# Mutating a minibinder against a SPINDLY-family protein

The target is a putative O-linked N-acetylglucosamine transferase of the SPINDLY family, from Cyanophyceae.

Target sequence: MALSLNNLAGLYDSQGRYTEAEPLHLEALDLRKRLLGDNHPDVATSLNNLAALYRSQGRYTEAEPLYLEAINIFRERLGENHPHTQTVYQNYLRMLSQLPEAELRQRFPDEVVEMLKPKPPHP

Starting binder, the first baseline: MSEKEKFFKLFKKLHKKIKKYYKKIGDEEKAEIAIQTLRILFFLQYNPEDLMEEYEKEEKEEEK

Predicted starting complex, target first:
Amino acid sequence: MALSLNNLAGLYDSQGRYTEAEPLHLEALDLRKRLLGDNHPDVATSLNNLAALYRSQGRYTEAEPLYLEAINIFRERLGENHPHTQTVYQNYLRMLSQLPEAELRQRFPDEVVEMLKPKPPHP
Amino acid sequence: MSEKEKFFKLFKKLHKKIKKYYKKIGDEEKAEIAIQTLRILFFLQYNPEDLMEEYEKEEKEEEK
Repeated sequence: MALSLNNLAGLYDSQGRYTEAEPLHLEALDLRKRLLGDNHPDVATSLNNLAALYRSQGRYTEAEPLYLEAINIFRERLGENHPHTQTVYQNYLRMLSQLPEAELRQRFPDEVVEMLKPKPPHP
Repeated sequence: MSEKEKFFKLFKKLHKKIKKYYKKIGDEEKAEIAIQTLRILFFLQYNPEDLMEEYEKEEKEEEK
């Protein structure tokens, strides 16, 4: 059931059908929490997917807590070096880089804000 | 100074700057989020195990 919801939500995401994807992501998240517990890595995967949906829509206030919860689960259960943990770190930083610069400078020292800006690859 | 030493120096400086700022405002929740963001930035650039050793060392010295 949860896997089928994920697949359908992913299809709607890829087509930009966010209003149709959102309830499927929410249902998959709820089902995984009930079946596996709140601290399971698959729950973190669902949190990350829902956060990415919200980020794609510019709903950063809704996306941020979901990313942070997924980060906490992945880091605790899989470790800092695990690919899933690294991926959600990158997704979270990508979301932060999309916030208005004034908001970032209110939250972080200027040096951190500069680190969040995208950089070209080194030659 | 090596790139590793430069990153640790910058990490320590920014960590203290964030803690001082949010202590002044009295918003511990936002301080924790900002510090977590700093850790994430540095873990993506550096070996997490080596960074954790330096981070734990700094925490002990700061808590005195």

Every structure and binding effect described here is predicted by computation, not measured.

## The target loop at F108 and P109

First up is the binder mutant I18→R/Y21→Q/I33→A/A34→S, and the predicted call is much weaker binding. In the baseline, binder I18 rests on target P109, and Y21 hydrogen-bonds to the backbone of target Q106. On the binder's helix 2, I33 meets target L68 and A34 meets target F108. The mutant cannot be placed reliably. Making three nonpolar contact residues charged, smaller or more polar plausibly costs packing, though no one mutation can be blamed.

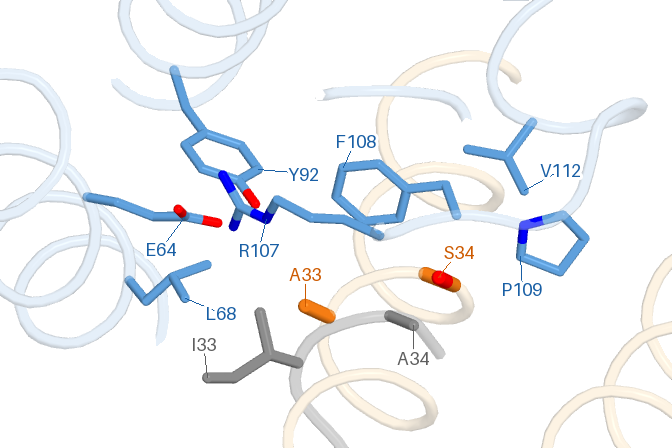
Binder A34→S/I33→A near target L68, Y92 and F108, with old side chains gray, new ones orange and target residues blue. Only one of the repeated predictions is pictured each time, with dashes for its possible hydrogen bonds; the text counts only contacts that most of the models share.

A single change is made to the binder, K30→A, and predicted binding declines. This helix 2 lysine has no lasting contact with the target, yet the alanine mutant has no dependable bound model. The contacts do not explain the loss, and the baseline stays.

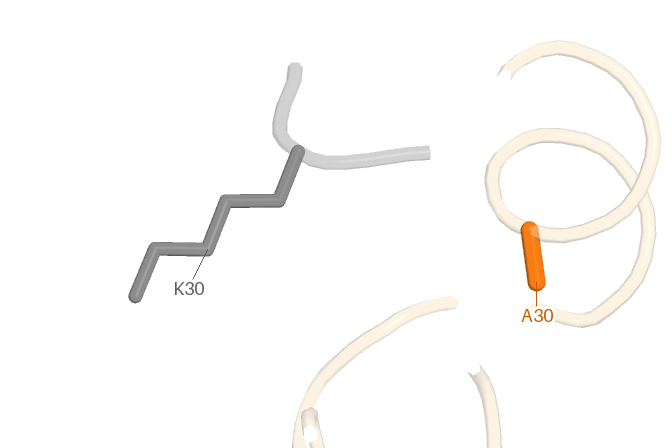
Binder K30→A, laid onto the earlier design's pose, with no target residue close enough to draw.

Swap in L14→F/K17→R/T37→I/L44→F and the binder is expected to be far weaker. On helix 1, binder L14 and K17 lie against target P109 and E111, with the lysine forming a salt bridge to the glutamate. Binder T37 touches target L96 and F108, and binder L44 touches target Y89, Q90 and L93. Every replacement is larger, so crowding is a possible cause, but the mutant's placement is too uncertain to confirm it.

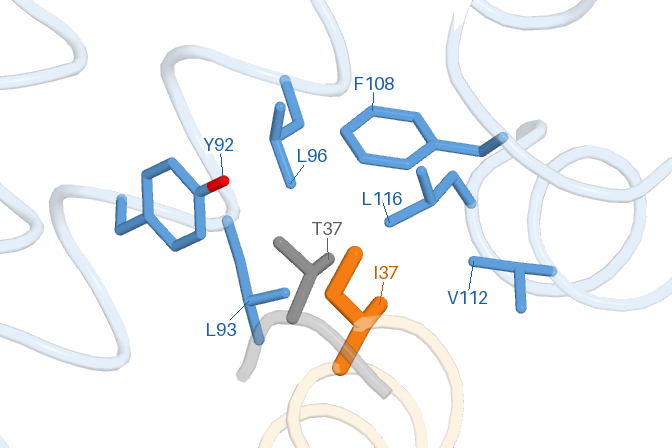
Binder T37→I among target Y92, L93, L96 and F108.

The complex with a binder bearing K17→N/A34→F/L41→Y/F43→R is predicted to be far looser than the baseline's. No trustworthy arrangement emerges. Asparagine lacks the charge that pairs binder K17 with target E111, and a ring replaces the methyl that binder A34 holds against target F108. Binder L41, set among target L93, M115 and L116, gains bulk and a hydroxyl, while binder F43 gives up its ring beside target E80 and Y89. Any of these could disturb the fit.

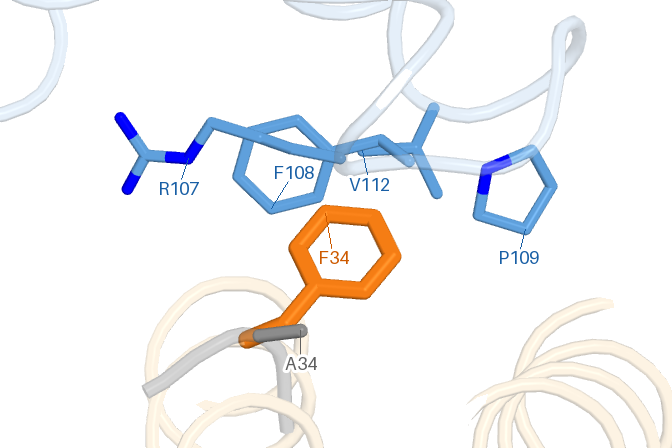
Binder A34→F, laid onto the earlier design's pose, beside target R107, F108, P109 and V112.

Next comes Y21→M alone, and the predicted call is stronger binding. The binder's tyrosine hydrogen-bonds to the backbone of target Q106, whereas methionine lies along target R107, F108 and P109. Elsewhere, binder P48 loses touch with target N81. A flexible nonpolar side chain may follow this loop better, or the gain may come largely from removing a bulky ring. This mutant becomes the baseline.

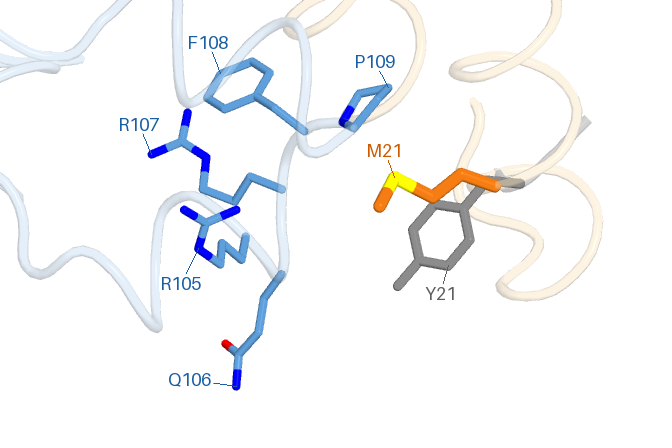
Binder Y21→M beside target Q106, R107, F108 and P109.

## Binder helix 2 and the surface around target Y89

The binder takes I18→S/Y22→E/I40→V/F43→R, and the computed outcome is a steep decline in binding. In the baseline, binder I18 covers target P109, and binder Y22 leans on target R107 while hydrogen-bonding to its backbone. Binder I40 meets target Y89 and L93, and F43 meets target E80. The new contacts cannot be read with confidence. Trimming both isoleucines and replacing both rings with charged groups probably removes useful nonpolar surface.

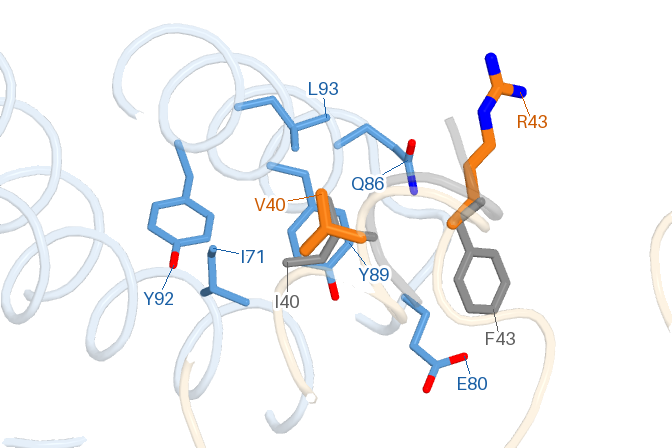
Binder I40→V/F43→R near target E80, Y89, Y92 and L93.

Put in K30→G/T37→V/R39→F/E49→G and the design ends up a stronger predicted binder. Binder T37 hydrogen-bonds to target Y92 and sits against target Y92, L96 and F108. Valine, similar in shape but with a methyl for the hydroxyl, keeps that packing without the bond. Binder F39 reaches target E80, where the arginine held no steady contact, and binder Q36 loses its hydrogen bond to target N72. Binder positions 30 and 49 have no persistent partner before or after. A more nonpolar helix 2 face may be the benefit, but no mutation is isolated. All four carry forward.

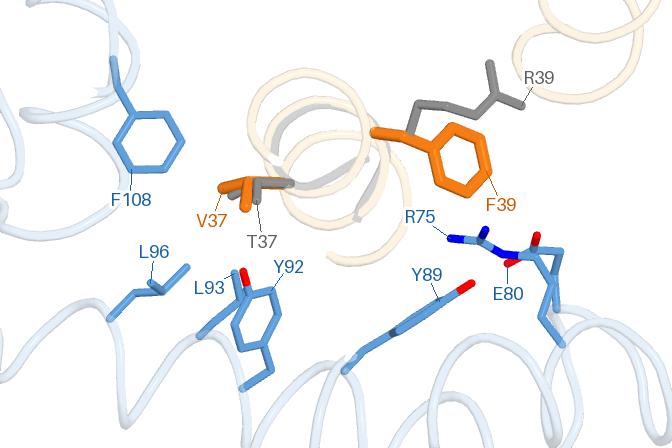
Binder T37→V/R39→F with target E80, Y92, L96 and F108.

With K13→R/I18→V/I33→M/F43→Y in the binder, the modelled complex is looser than the baseline's. Binder R13 turns a glancing contact with target E111 into a salt bridge, while V18 and M33 keep their respective target partners, P109 and L68. Binder Y43 stays on target E80 but lacks the phenylalanine's contact with target Y89. Binder F39 also leaves target E80, although L44 gains target L93. The lost packing may outweigh the gains, and the baseline is kept.

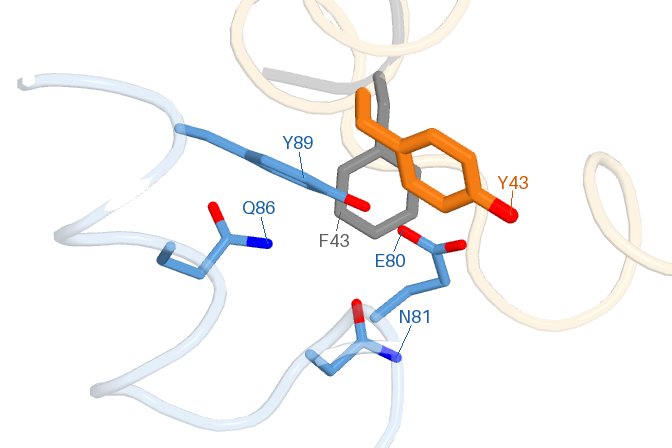
Binder F43→Y near target E80, N81, Q86 and Y89.

For V37→D/L38→Y/I40→A/F43→Y, the prediction is sharply reduced binding. Baseline V37 and I40 together cover target Y89, Y92, L93, L96 and F108. Binder L38 only grazes target V112, and F43 rests on target E80 and Y89. No reliable complex is found. Burying a carboxylate among nonpolar groups is costly, and alanine would leave a gap where isoleucine sits, so both are suspects, although the tyrosines may contribute.

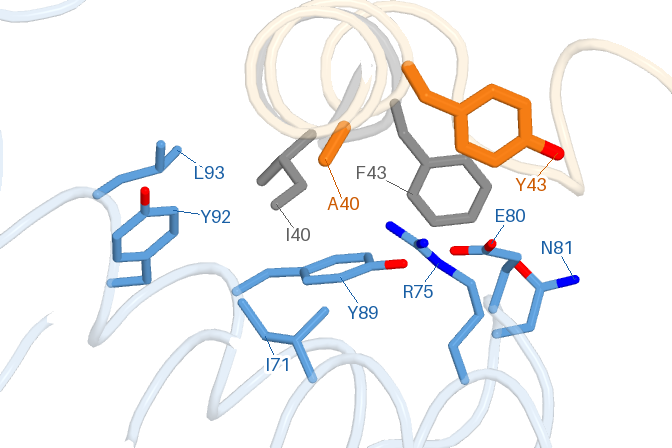
Binder F43→Y/I40→A, laid onto the earlier design's pose, near target E80, Y89, Y92 and L93.

The next change is L14→R/K17→L/M21→E/I40→F, and expected binding falls a long way. Charges replace binder L14 and M21, which lie against target E111 and F108 respectively. Leucine cannot keep binder K17's salt bridge to target E111, and phenylalanine may be too large for binder I40's place on target Y89, Y92 and L93. These remain inferences, since the mutant's position on the target is unresolved.

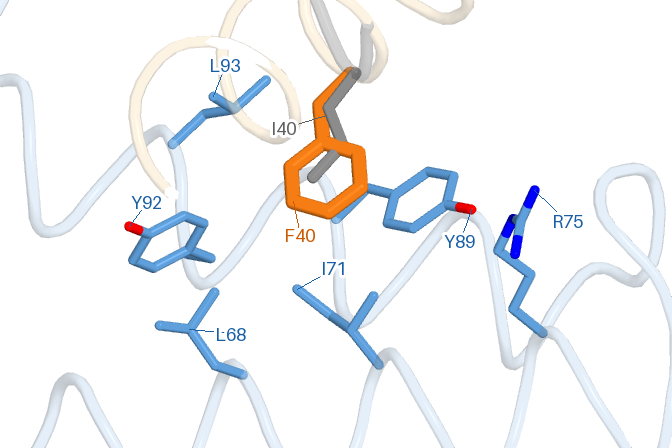
Binder I40→F facing target I71, Y89, Y92 and L93.

Swap in Q36→L/M52→A/E56→M/K60→E and the mutant is predicted to bind about as well as the baseline. Binder Q36 skims target L68, I71, N72 and R75, and leucine skims the same set except N72. On helix 3, binder position 52 loses its contact with target E80, while positions 56 and 60 remain unengaged. Binder F39 picks up target Y89. These peripheral changes appear to matter little or to cancel, and none is kept.

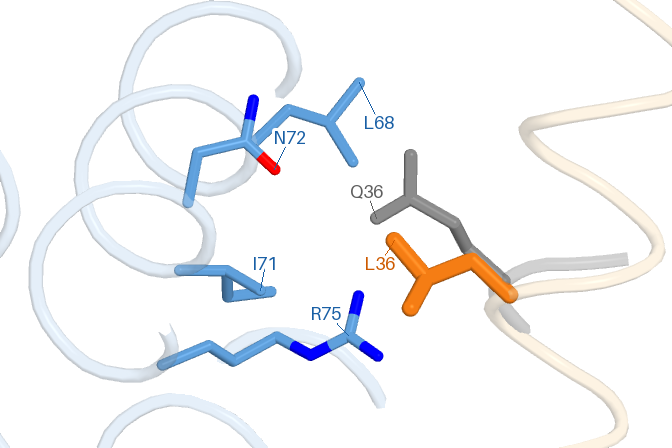
Binder Q36→L beside target L68, I71, N72 and R75.

The complex formed with I18→W/I33→E/F39→D/I40→W is computed to be much looser. It has no convincing geometry, leaving only the old contacts as a guide. Tryptophans may overfill the spaces where binder I18 meets target P109 and binder I40 meets target Y89, Y92 and L93. Binder E33 would bring a charge to target L68, and binder D39 would face a like charge in target E80.

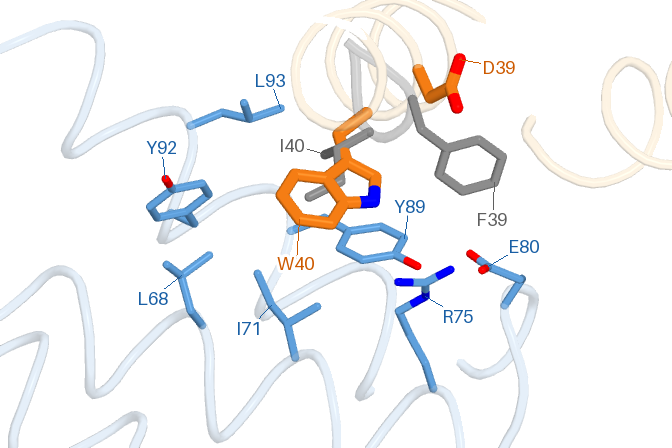
Binder I40→W/F39→D near target E80, Y89, Y92 and L93.

## Binder position 21 and its neighbours

M21→D is examined on its own, and the predicted call is essentially unchanged binding. The binder's methionine touches target F108, while aspartate finds no regular partner. Binder L14 gains target P109, and binder K17 loses its salt bridge to target E111. Packing from position 21 therefore seems dispensable in this background, suggesting that the earlier gain owes something to removing tyrosine. Methionine stays in the baseline.

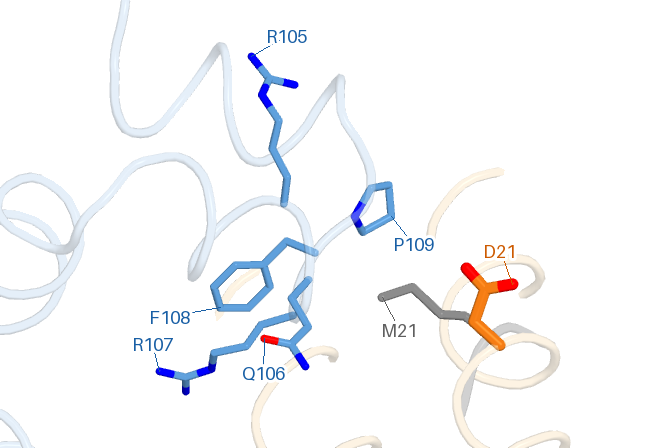
Binder M21→D beside target Q106, R107, F108 and P109.

The binder receives M21→W/Y22→W/A34→W/Q36→I, and the outcome is a large drop in predicted binding. Baseline M21 and A34 both touch target F108, binder Y22 holds target R107, and binder Q36 only brushes the target helix around I71. The mutant cannot be positioned with any certainty. Three tryptophans around one short loop may be more than it can accommodate.

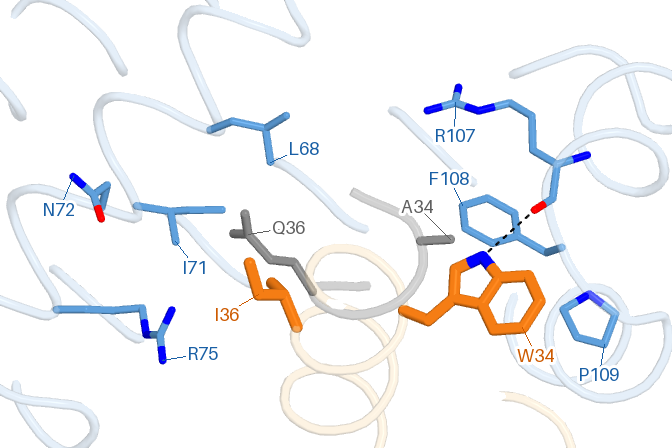
Binder A34→W/Q36→I with target L68, I71, R107 and F108.

## The acidic edges at target E111 and E80

Introduce L10→R/K13→R/E28→K/Q36→L and the binder comes out stronger in the prediction. Binder L10 has no consistent contact and K13 scarcely reaches target E111, but both arginines form salt bridges with that glutamate, as binder K17 gives up its own. Binder L14 gains target V112, and F39 gains target Y89. Binder position 28 stays unengaged and position 36 stays marginal. The new charge pairing is a plausible cause, though R13 also bridges to target E111 in an earlier mutant that fares worse, and nothing here is tested alone. All four mutations join the baseline.

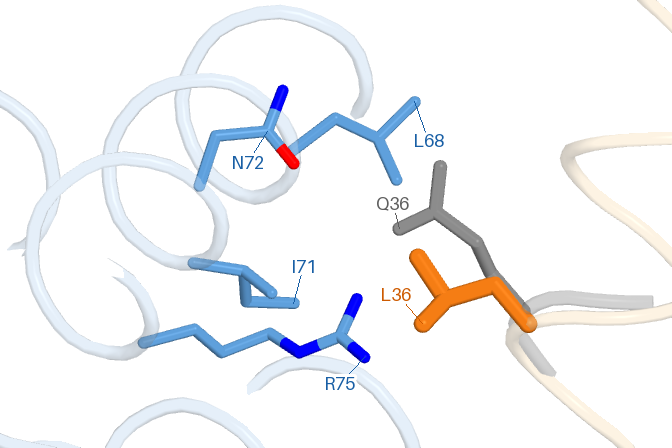
Binder Q36→L with target L68, I71, N72 and R75.

The target's complex with the F7→A/F43→K/Q45→M/P48→I mutant is predicted to be tighter than with the baseline. Binder F43 lies on target E80, Q86 and Y89, while lysine keeps target E80 and adds a hydrogen bond to target N81. Binder positions 45 and 48 lose faint contacts with target M115 and N81, and position 7 has no steady contact either way. Binder F39 leaves target Y89, M52 leaves target E80, and binder E53 comes close to that like-charged glutamate. Lysine may suit this polar, acidic loop, but the contacts explain the gain only partly. The four mutations are kept together.

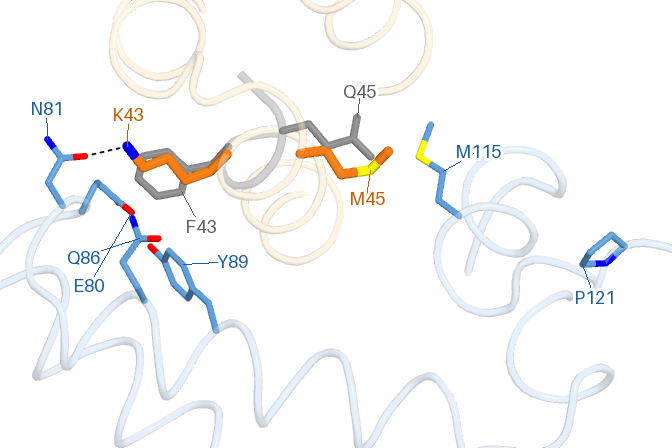
Binder F43→K/Q45→M near target E80, N81, Y89 and M115.

## The whole interface

This last mutant is the best design overall, with a confidently modelled interface and far better predicted binding than the start.

Final binder: MSEKEKAFKRFKRLHKKIKKMYKKIGDKEGAEIAILVLFILFKLMYNIGDLMEEYEKEEKEEEK

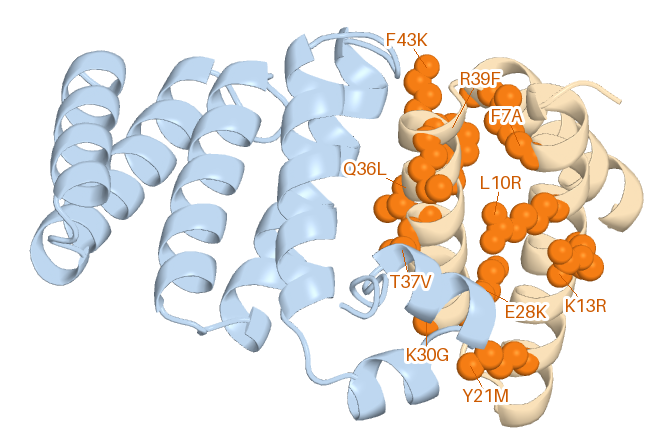
The whole final complex, with the target pale blue, the binder pale orange and side chains that differ from the start as orange spheres.

The predictions favor a binder whose helix 2 presents small and medium nonpolar side chains. Binder V37, I40, L41 and L44 cover the target patch formed by Y89, Y92, L93, L96, F108, M115 and L116. Around them, binder I33 meets target L68, A34 fits against target F108, and F42 rests on target M115. On helix 1, binder I18 and Y22 hold the target's R107 to P109 stretch through packing and a backbone hydrogen bond. Binder position 21 is more forgiving: methionine is favored over tyrosine, and aspartate does about as well as methionine.

At the edges, the favored designs carry positive charge, with binder R10 and R13 paired with target E111, and binder K43 at target E80 and N81. These residues arrive in groups of mutations, so their individual worth is uncertain.

The predictions disfavor sets that put large rings at binder positions 34 or 40, shrink binder I18 or I40, or place charges at binder positions 18, 33 or 37. Those warnings also come from combined mutations, but together they point to a closely fitted nonpolar centre, with complementary charge kept at its rim.